Scientist: The target is a RelE/ParE family toxin from a type II toxin-antitoxin system of Campylobacterales: MQILLTNKAEKFLAKQYKGDPHGIHLVRLFIDTHLQESPNPTTLPNCAKLQGRYKSMGNLWRWRVGRYRIIGDVKSQQLTLEIIEITTRENAY

The starting binder is a nanobody: EVQLVESGGGVVQPGGSLRLSCAASGFTLSKYSMSWVRQAPGKGPEWVSSIFRFMGFNLYADSVKGRFTISRDNSKNTLYLQMNSLRPEDTALYYCARDSYYGGEVVFDYSSQGTLVTVSS

The two are predicted to dock like this:
């Protein structure tokens, strides 16, 4: 998959790295390996589809990585995953 | 066959600089996350820095921030560590590694043998 990050996701990574470099290392590595290399990252065991209030925002999925969640829009026709947001798991919906 | 071969170590005075190189073969370096790791005498391995596939910002251990710079040259399939303002506590065996994600952890699936950096008067 081609991986794109929103400015919101990039700023979160840069800010959070200062306080949790090991946790952000893990998140960055998951993006580079499992999300980038998978032909369908929604089949990964740490993945779930976002439902309810997210339905109108596109084809949204989340991946749990350490203490974080990655929220992304899977654009299957373009073989593209746009990472919209990265947040701590404590703030998960 | 995947190989990582490092070079550039040596003896340098405090405040000096060295540039380490790590040449990769058997894979395209730009498609992987890569790290530098060091091991000082009598201590366990210490992660130093990482560079990632698709983003420009890199990660550094607090002990080296502002002094070390990780980079790569994709045309030469080579990873670099520029080490400035070296201190005696930077004395260690330095090796490069290819990062992998396994079981919720960072794992180094391939690493070089290491090059010794000695910082002394």
């Amino acid at each position: 998959m081609q991986i794109l990050l929103t400015n919101k996701a990039e700023k979160f990574l840069a800010k959070q790295y200062k306080g949790d470099p090991h946790g952000i290392h893990l998140v960055r590595l998951f993006i580079d390996t499992h999300l980038q290399e998978s032909p369908n990252p929604t089949t990964l065991p740490n993945c779930a589809k976002l439902q309810g209030r997210y339905k109108s925002m596109g084809n949204l999925w989340r991946w749990r990585v350490g203490r974080y969640r990655i929220i992304g829009d899977v654009k299957s026709q373009q073989l593209t995953l746009e990472i919209i947001e990265i947040t701590t798991r404590e703030n998960a919906y | 066959e995947v190989q990582l071969v490092e070079s550039g170590g040596g003896v340098v005075q405090p405040g000096g600089s060295l540039r380490l190189s790590c040449a990769a073969s058997g894979f395209t370096l730009s498609k992987y996350s890569m790290s530098w790791v060091r091991q000082a005498p009598g201590k366990g391995p210490e992660w130093v820095s990482s560079i990632f596939r698709f983003m420009g910002f890199n990660l550094y251990a607090d002990s080296v921030k502002g002094r070390f710079t990780i980079s790569r040259d994709n045309s030469k399939n080579t990873l670099y560590l520029q080490m400035n303002s070296l201190r005696p506590e930077d004395t260690a065996l330095y090796y490069c590694a290819r990062d992998s994600y396994y079981g919720g952890e960072v794992v180094f699936d391939y690493s070089s043998q290491g090059t010794l950096v000695t910082v002394s008067s």

Where do they meet?

Colleague: On a mostly helical target surface around His25, Arg28, Leu29 and Asp32, with Ile3 and Leu5 contributed by a strand. Every structure and binding outcome here is computed, with nothing measured. Numbering runs sequentially along each chain, without an antibody scheme, and each candidate is compared with the parent sequence, the best design so far.

Scientist: Binder Ser33 hydrogen-bonds to target Asp32, and Ser100 grazes target Leu29. Does Ser33 to Tyr with Ser100 to Tyr improve binding, or is it a liability?

Colleague: It's a predicted liability. Tyr33 keeps the Asp32 bond and adds packing, while Tyr100 reaches target Thr33 and Glu37. However, binder Trp47 and Ser50 lose their contacts with target His25, so the added bulk may displace useful interactions.

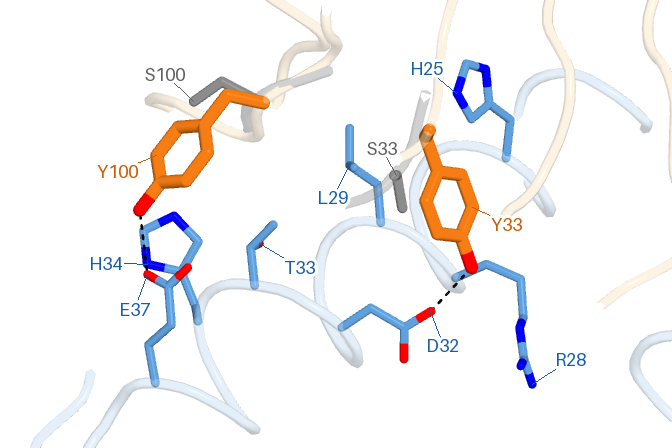
Ser33 to Tyr and Ser100 to Tyr, with old side chains gray, new ones orange, and target residues including His25, Asp32 and Glu37 blue. The close-ups each come from a single predicted structure, whose polar contacts are dashed; the text follows the consensus of the predictions, so the two can differ.

Scientist: Binder Val106 rests against target His25, Leu26 and Leu29. Is Val106 to Thr likely to strengthen binding?

Colleague: No, predicted binding is far weaker, and no reliable pose emerges. Threonine has nearly valine's shape, so the likely cost is burying a hydroxyl against two leucines.

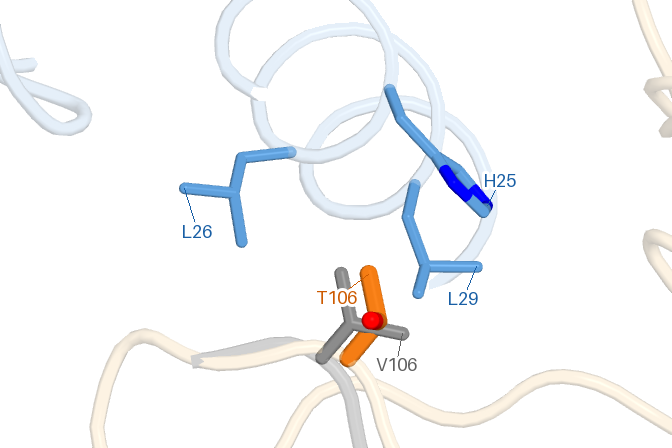
Val106 to Thr beside target His25, Leu26 and Leu29.

Scientist: Binder Arg53 lies against target Asp32 and Gln36, with a backbone hydrogen bond to Asp32. Say we change Arg53 to Asn. Gain, loss, or no real change?

Colleague: A large predicted loss, with the binder's placement uncertain. Asparagine may be too short to replace that packing, and it removes a positive charge near an acidic patch.

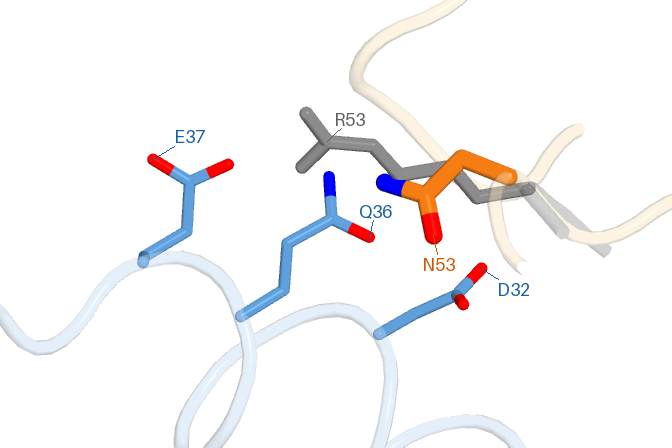
Arg53 to Asn near target Asp32, Gln36 and Glu37.

Scientist: Binder Ser33 bonds to target Asp32, while Ser35 and Glu105 skim target His25 and Leu26, respectively. Does a candidate with Ser33 to His, Ser35 to Thr and Glu105 to Val retain, exceed or fall short of the parent's binding?

Colleague: It falls far short in the prediction, without a dependable pose. Histidine might crowd position 33, but the three effects can't be separated.

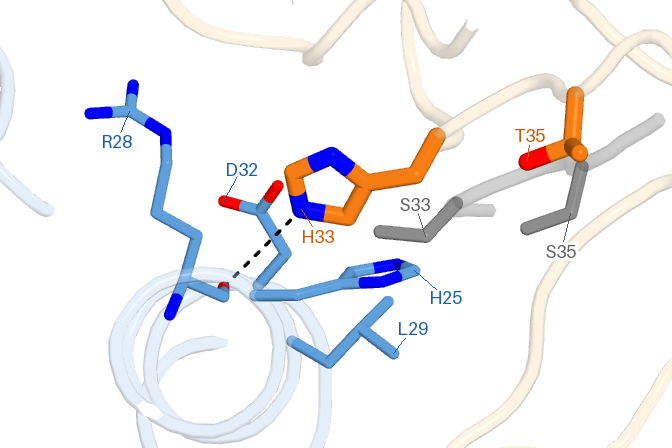
Ser33 to His and Ser35 to Thr with target His25, Arg28, Leu29 and Asp32.

Scientist: Binder Phe52 sits against target His25 and Arg28. Suppose we introduce Phe52 to Asp. What happens to binding?

Colleague: It is expected to weaken, and the pose becomes uncertain. Aspartate could in principle pair with Arg28, but that apparently can't replace the ring's broad packing surface.

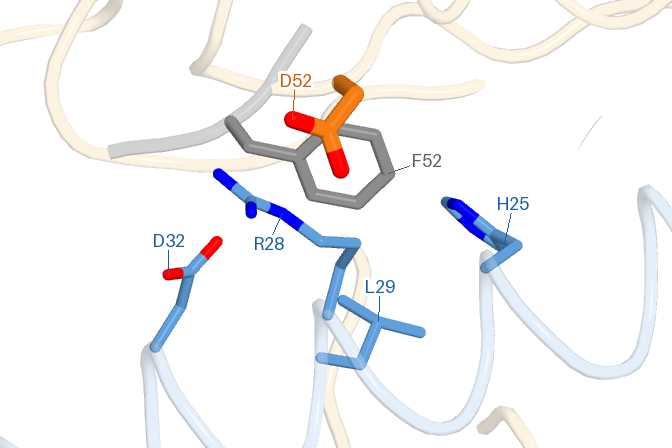
Phe52 to Asp among target His25, Arg28, Leu29 and Asp32.

Scientist: Binder Leu59 contacts target Tyr17, Ile24 and His25. Does Leu59 to Met help or hurt when combined with Ser33 to Tyr, by target Asp32, and Glu105 to Ile, by target Leu26?

Colleague: It hurts predicted binding badly, leaving no trustworthy contacts. Tyr33 again appears in a weaker candidate, though the flexible methionine or the lost charge could also contribute.

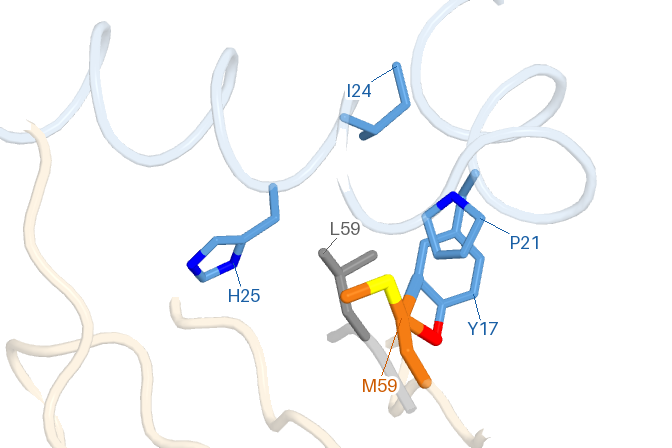
Leu59 to Met beside target Tyr17, Pro21, Ile24 and His25.

Scientist: Binder Phe57 covers target Leu13, Ala14, Tyr17 and Arg28, while Phe52 meets target His25 and Arg28. Is Phe52 to His with Phe57 to Tyr likely to strengthen binding?

Colleague: No, modelled binding drops sharply, and the complex is unresolved. Both rings become more polar, which may suit these packing sites poorly, though either could be responsible.

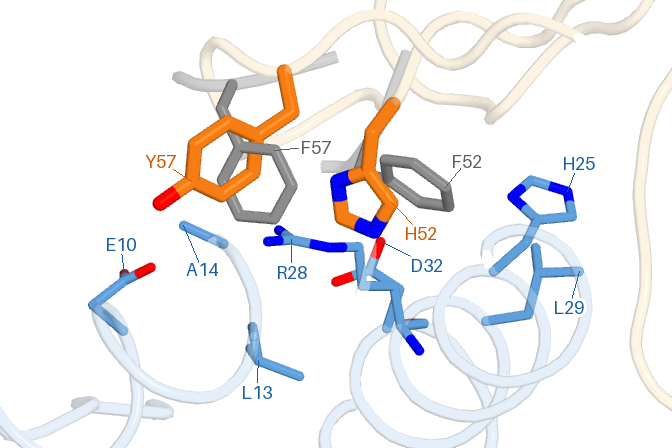
Phe57 to Tyr and Phe52 to His near target Leu13, Ala14, His25 and Arg28.

Scientist: Binder Asp99 hydrogen-bonds to target His25 and touches Leu29. Binder Tyr101 lies on target Leu26, Leu29, Phe30 and His34. Say we engineer Asp99 to Ile and Tyr101 to Trp, plus Phe52 to Ile beside target Arg28. Gain, loss, or no real change?

Colleague: A large computed loss, with no credible pose. Isoleucine can't supply Asp99's side-chain hydrogen bond, one plausible cause alongside the reshaped packing at 52 and 101.

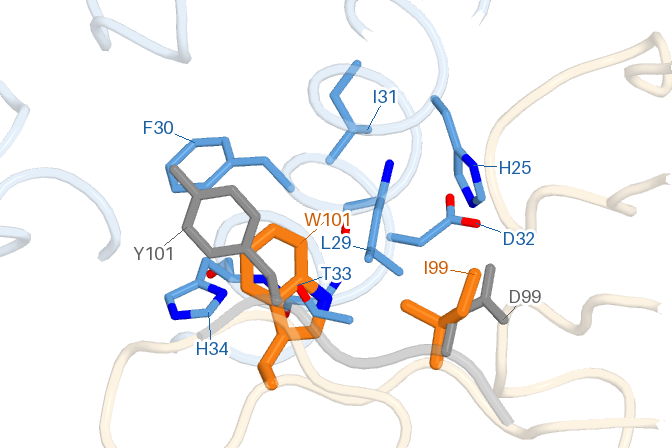
Tyr101 to Trp and Asp99 to Ile, overlaid on the parent's pose, with target His25, Leu29, Phe30 and His34.

Scientist: Binder Ser50 also hydrogen-bonds to target His25. Does Ser50 to Gly retain, exceed or fall short of the parent's binding?

Colleague: It is predicted to fall far short, and the binder can't be placed reliably. Glycine removes the hydroxyl and loosens the backbone, so this small residue probably provides an important bond, local stability or both.

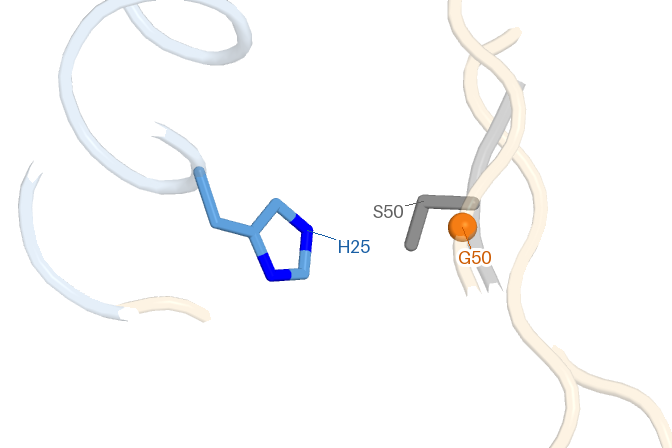
Ser50 to Gly beside target His25.

Scientist: Suppose we introduce Ser33 to Ala, at the serine that bonds to target Asp32. What happens to binding?

Colleague: It is predicted to improve, and this becomes the parent sequence. Ala33 only brushes target Leu29 and Asp32, so contacts don't explain the gain. Perhaps serine's hydrogen bond doesn't repay the cost of stripping water from its hydroxyl.

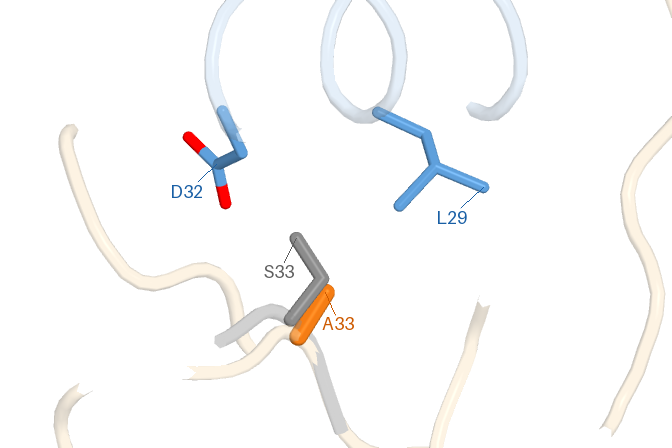
Ser33 to Ala near target Leu29 and Asp32.

Scientist: Binder Arg53 still meets target Asp32 and Gln36, and Tyr101 the patch around target Phe30. Does Arg53 to Lys with Tyr101 to Phe improve binding, or is it a liability?

Colleague: A liability, by the prediction. Lys53 gains a salt bridge to target Glu37 and a hydrogen bond to Gln36, while Phe101 keeps the ring's packing and adds target Val65. Those contacts don't account for the decline, and neither mutation can be singled out.

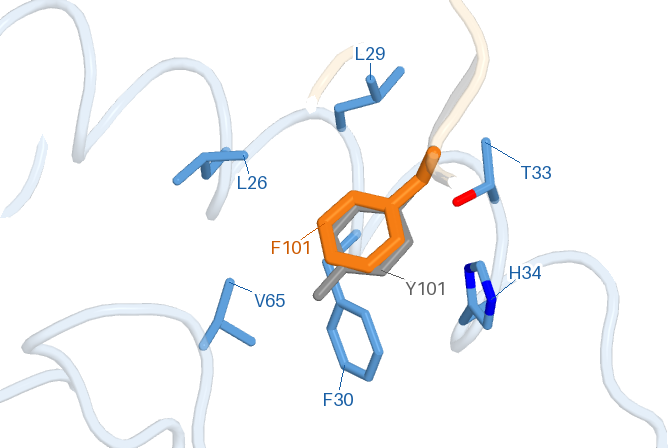
Tyr101 to Phe among target Leu26, Leu29, Phe30, His34 and Val65.

Scientist: In this parent, binder Phe54 contacts target Ile3, Leu5 and Asp32, with a backbone bond to Arg28. Binder Met55 touches target Glu10, and Gly104 grazes target Leu26. Are Phe54 to Val, Met55 to Asn and Gly104 to Asn together likely to strengthen binding?

Colleague: Yes, predicted binding improves, and all three carry forward. Val54 nestles against target Ile3 and Ile31, and its backbone bonds to both Arg28 and Asp32. The asparagines hardly touch the target. A smaller side chain at 54 may seat the loop better, but the credit belongs to the set.

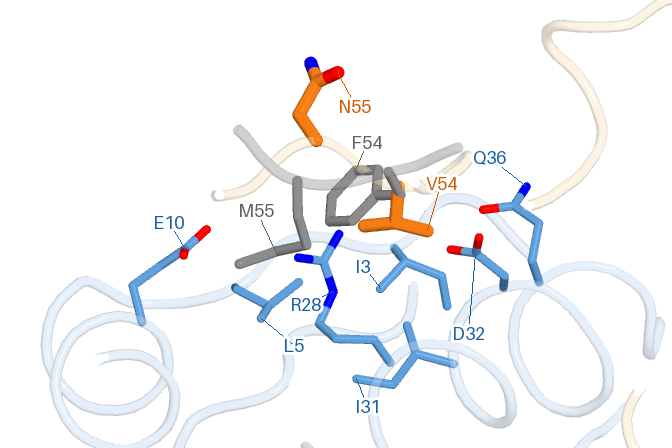
Phe54 to Val and Met55 to Asn with target Ile3, Glu10, Arg28, Ile31 and Asp32.

Scientist: Binder Ala33 brushes target Leu29 and Asp32, and Asp99 bonds to target His25. Say we change Ala33 to Asn and Asp99 to Val. Gain, loss, or no real change?

Colleague: A large predicted loss, with no settled pose. Valine can't keep the His25 bond, and asparagine brings bulk and polarity to position 33. Either could do the damage.

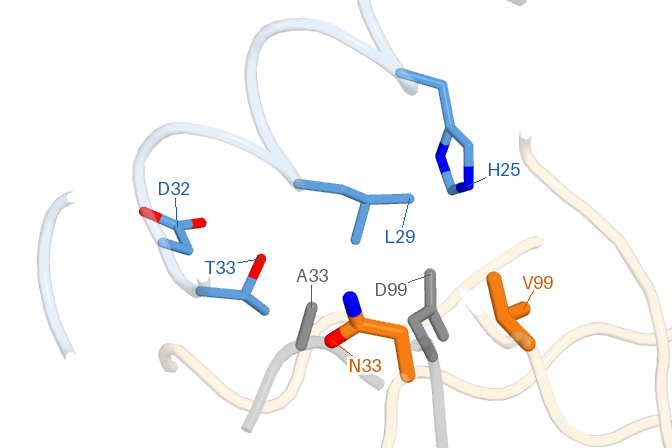
Asp99 to Val and Ala33 to Asn near target His25, Leu29, Asp32 and Thr33.

Scientist: Binder Asn55 skims target Glu10 and Arg28, while Val106 meets target His25, Leu26 and Leu29. Does Asn55 to Gly with Val106 to Ile retain, exceed or fall short of the parent's binding?

Colleague: It retains about the same computed binding, so the parent sequence stays. Gly55 makes a backbone bond to target Arg28, and Ile106 keeps valine's partners. The pair seems tolerated, perhaps because the hydrophobic contact survives.

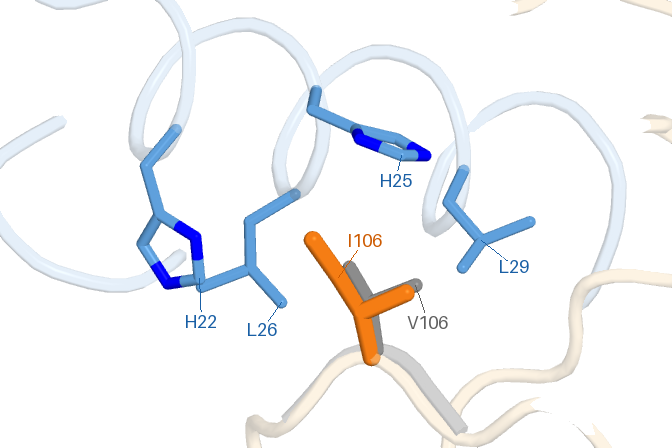
Val106 to Ile beside target His22, His25, Leu26 and Leu29.

Scientist: Binder Phe57 now lies on target Leu13, Ala14 and Tyr17, with a backbone bond to Arg28. Suppose we introduce Phe57 to Ile, along with Val106 to Ile by target Leu26 and Leu29. What happens?

Colleague: Binding is expected to improve, and both mutations join the parent sequence. Each isoleucine keeps its predecessor's packing partners, though position 57 loses the backbone bond. Since Ile106 also appears in a neutral pair, a better fit at 57 is plausible, but neither mutation is seen alone.

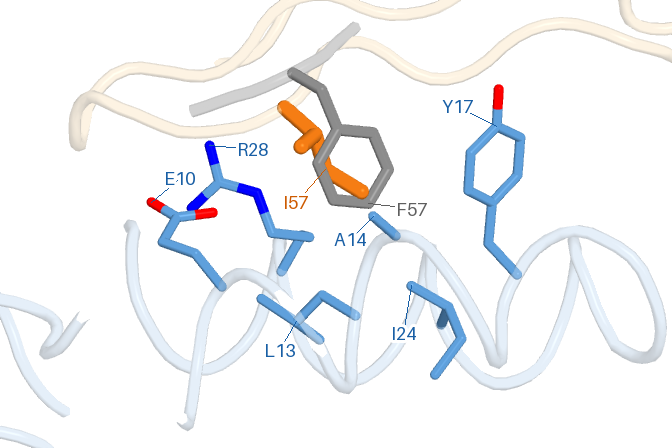
Phe57 to Ile with target Leu13, Ala14, Tyr17 and Arg28.

Scientist: Binder Gly56 makes only glancing contact with target Glu10 and Arg28. Does Gly56 to Lys improve binding, or is it a liability?

Colleague: It's a severe predicted liability. Lys56 finds no consistent partner. Binder Asn55 gains contact with target Arg28, but Val54 loses its backbone bond there, and Ile57 leaves target Ala14 and Tyr17. Glycine probably permits a loop shape that positions its neighbours.

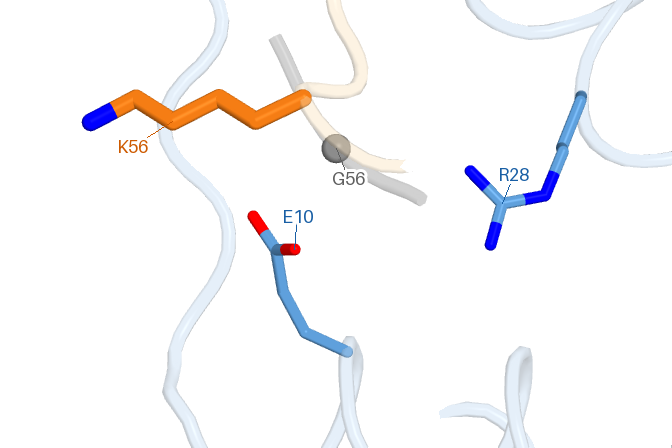
Gly56 to Lys near target Glu10 and Arg28.

Scientist: Binder Arg53 meets target Asp32 and Gln36, Val54 meets target Ile3 and Ile31, and Ile57 covers target Leu13, Ala14 and Tyr17. Are Arg53 to Lys, Val54 to Phe and Ile57 to Tyr likely to strengthen binding?

Colleague: No, modelled binding is much weaker. Lys53 pairs with target Glu37 and Phe54 reaches target Leu5, but Tyr57 trades the Leu13 patch for target Arg28. Binder Leu59 also loses target Ile24, and binder Lys65 loses target Tyr17. Together the mutations seem to loosen that side of the interface.

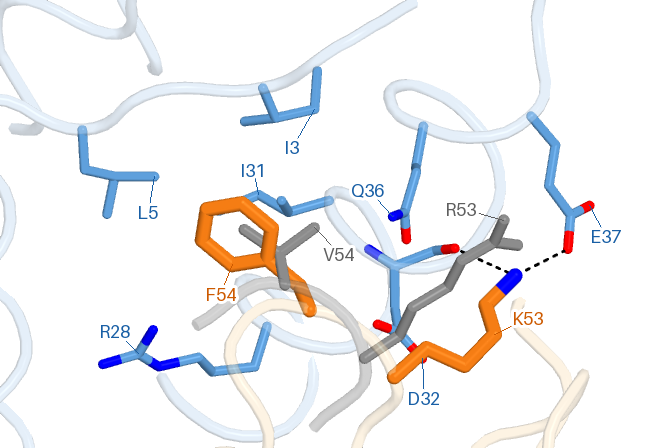
Val54 to Phe and Arg53 to Lys among target Ile3, Leu5, Ile31, Asp32 and Glu37.

Scientist: Which design is best overall?

Colleague: The one carrying Ser33 to Ala, Phe54 to Val, Met55 to Asn, Phe57 to Ile, Gly104 to Asn and Val106 to Ile. Its predicted binding is far better than the starting binder's, and its interface is confidently modelled: EVQLVESGGGVVQPGGSLRLSCAASGFTLSKYAMSWVRQAPGKGPEWVSSIFRVNGINLYADSVKGRFTISRDNSKNTLYLQMNSLRPEDTALYYCARDSYYGNEIVFDYSSQGTLVTVSS

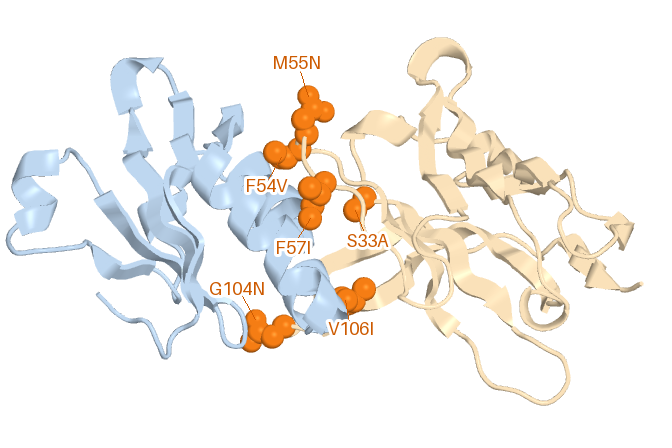
The whole final complex, with the target pale blue, the binder pale orange and side chains that differ from the start as orange spheres.

Scientist: What does this target want from a binder?

Colleague: The predictions favor surrounding target His25 with hydrogen bonds from binder Ser50 and Asp99 and aromatic packing from Trp47 and Phe52. Target Leu26 and Leu29 suit the ring of binder Tyr101 and a branched hydrophobic residue at 106. The patch around target Tyr17 takes nonpolar side chains at binder 57 and 59, supported by Lys65. Near target Asp32, the favored binder combination is a small alanine at 33, a long, positive arginine at 53 and a compact valine at 54 with its backbone bonds intact.

They argue for keeping Gly56 and the His25 hydrogen bonds, and against bulk at 33 or added polarity at 52 and 106. Tyrosine at 57 and lysine at 53 also look unfavorable, although that evidence, like the case for Asp99 and against bulk at 33, comes only from combined mutations. Extra contacts alone don't ensure better predicted binding here, especially when they displace existing ones.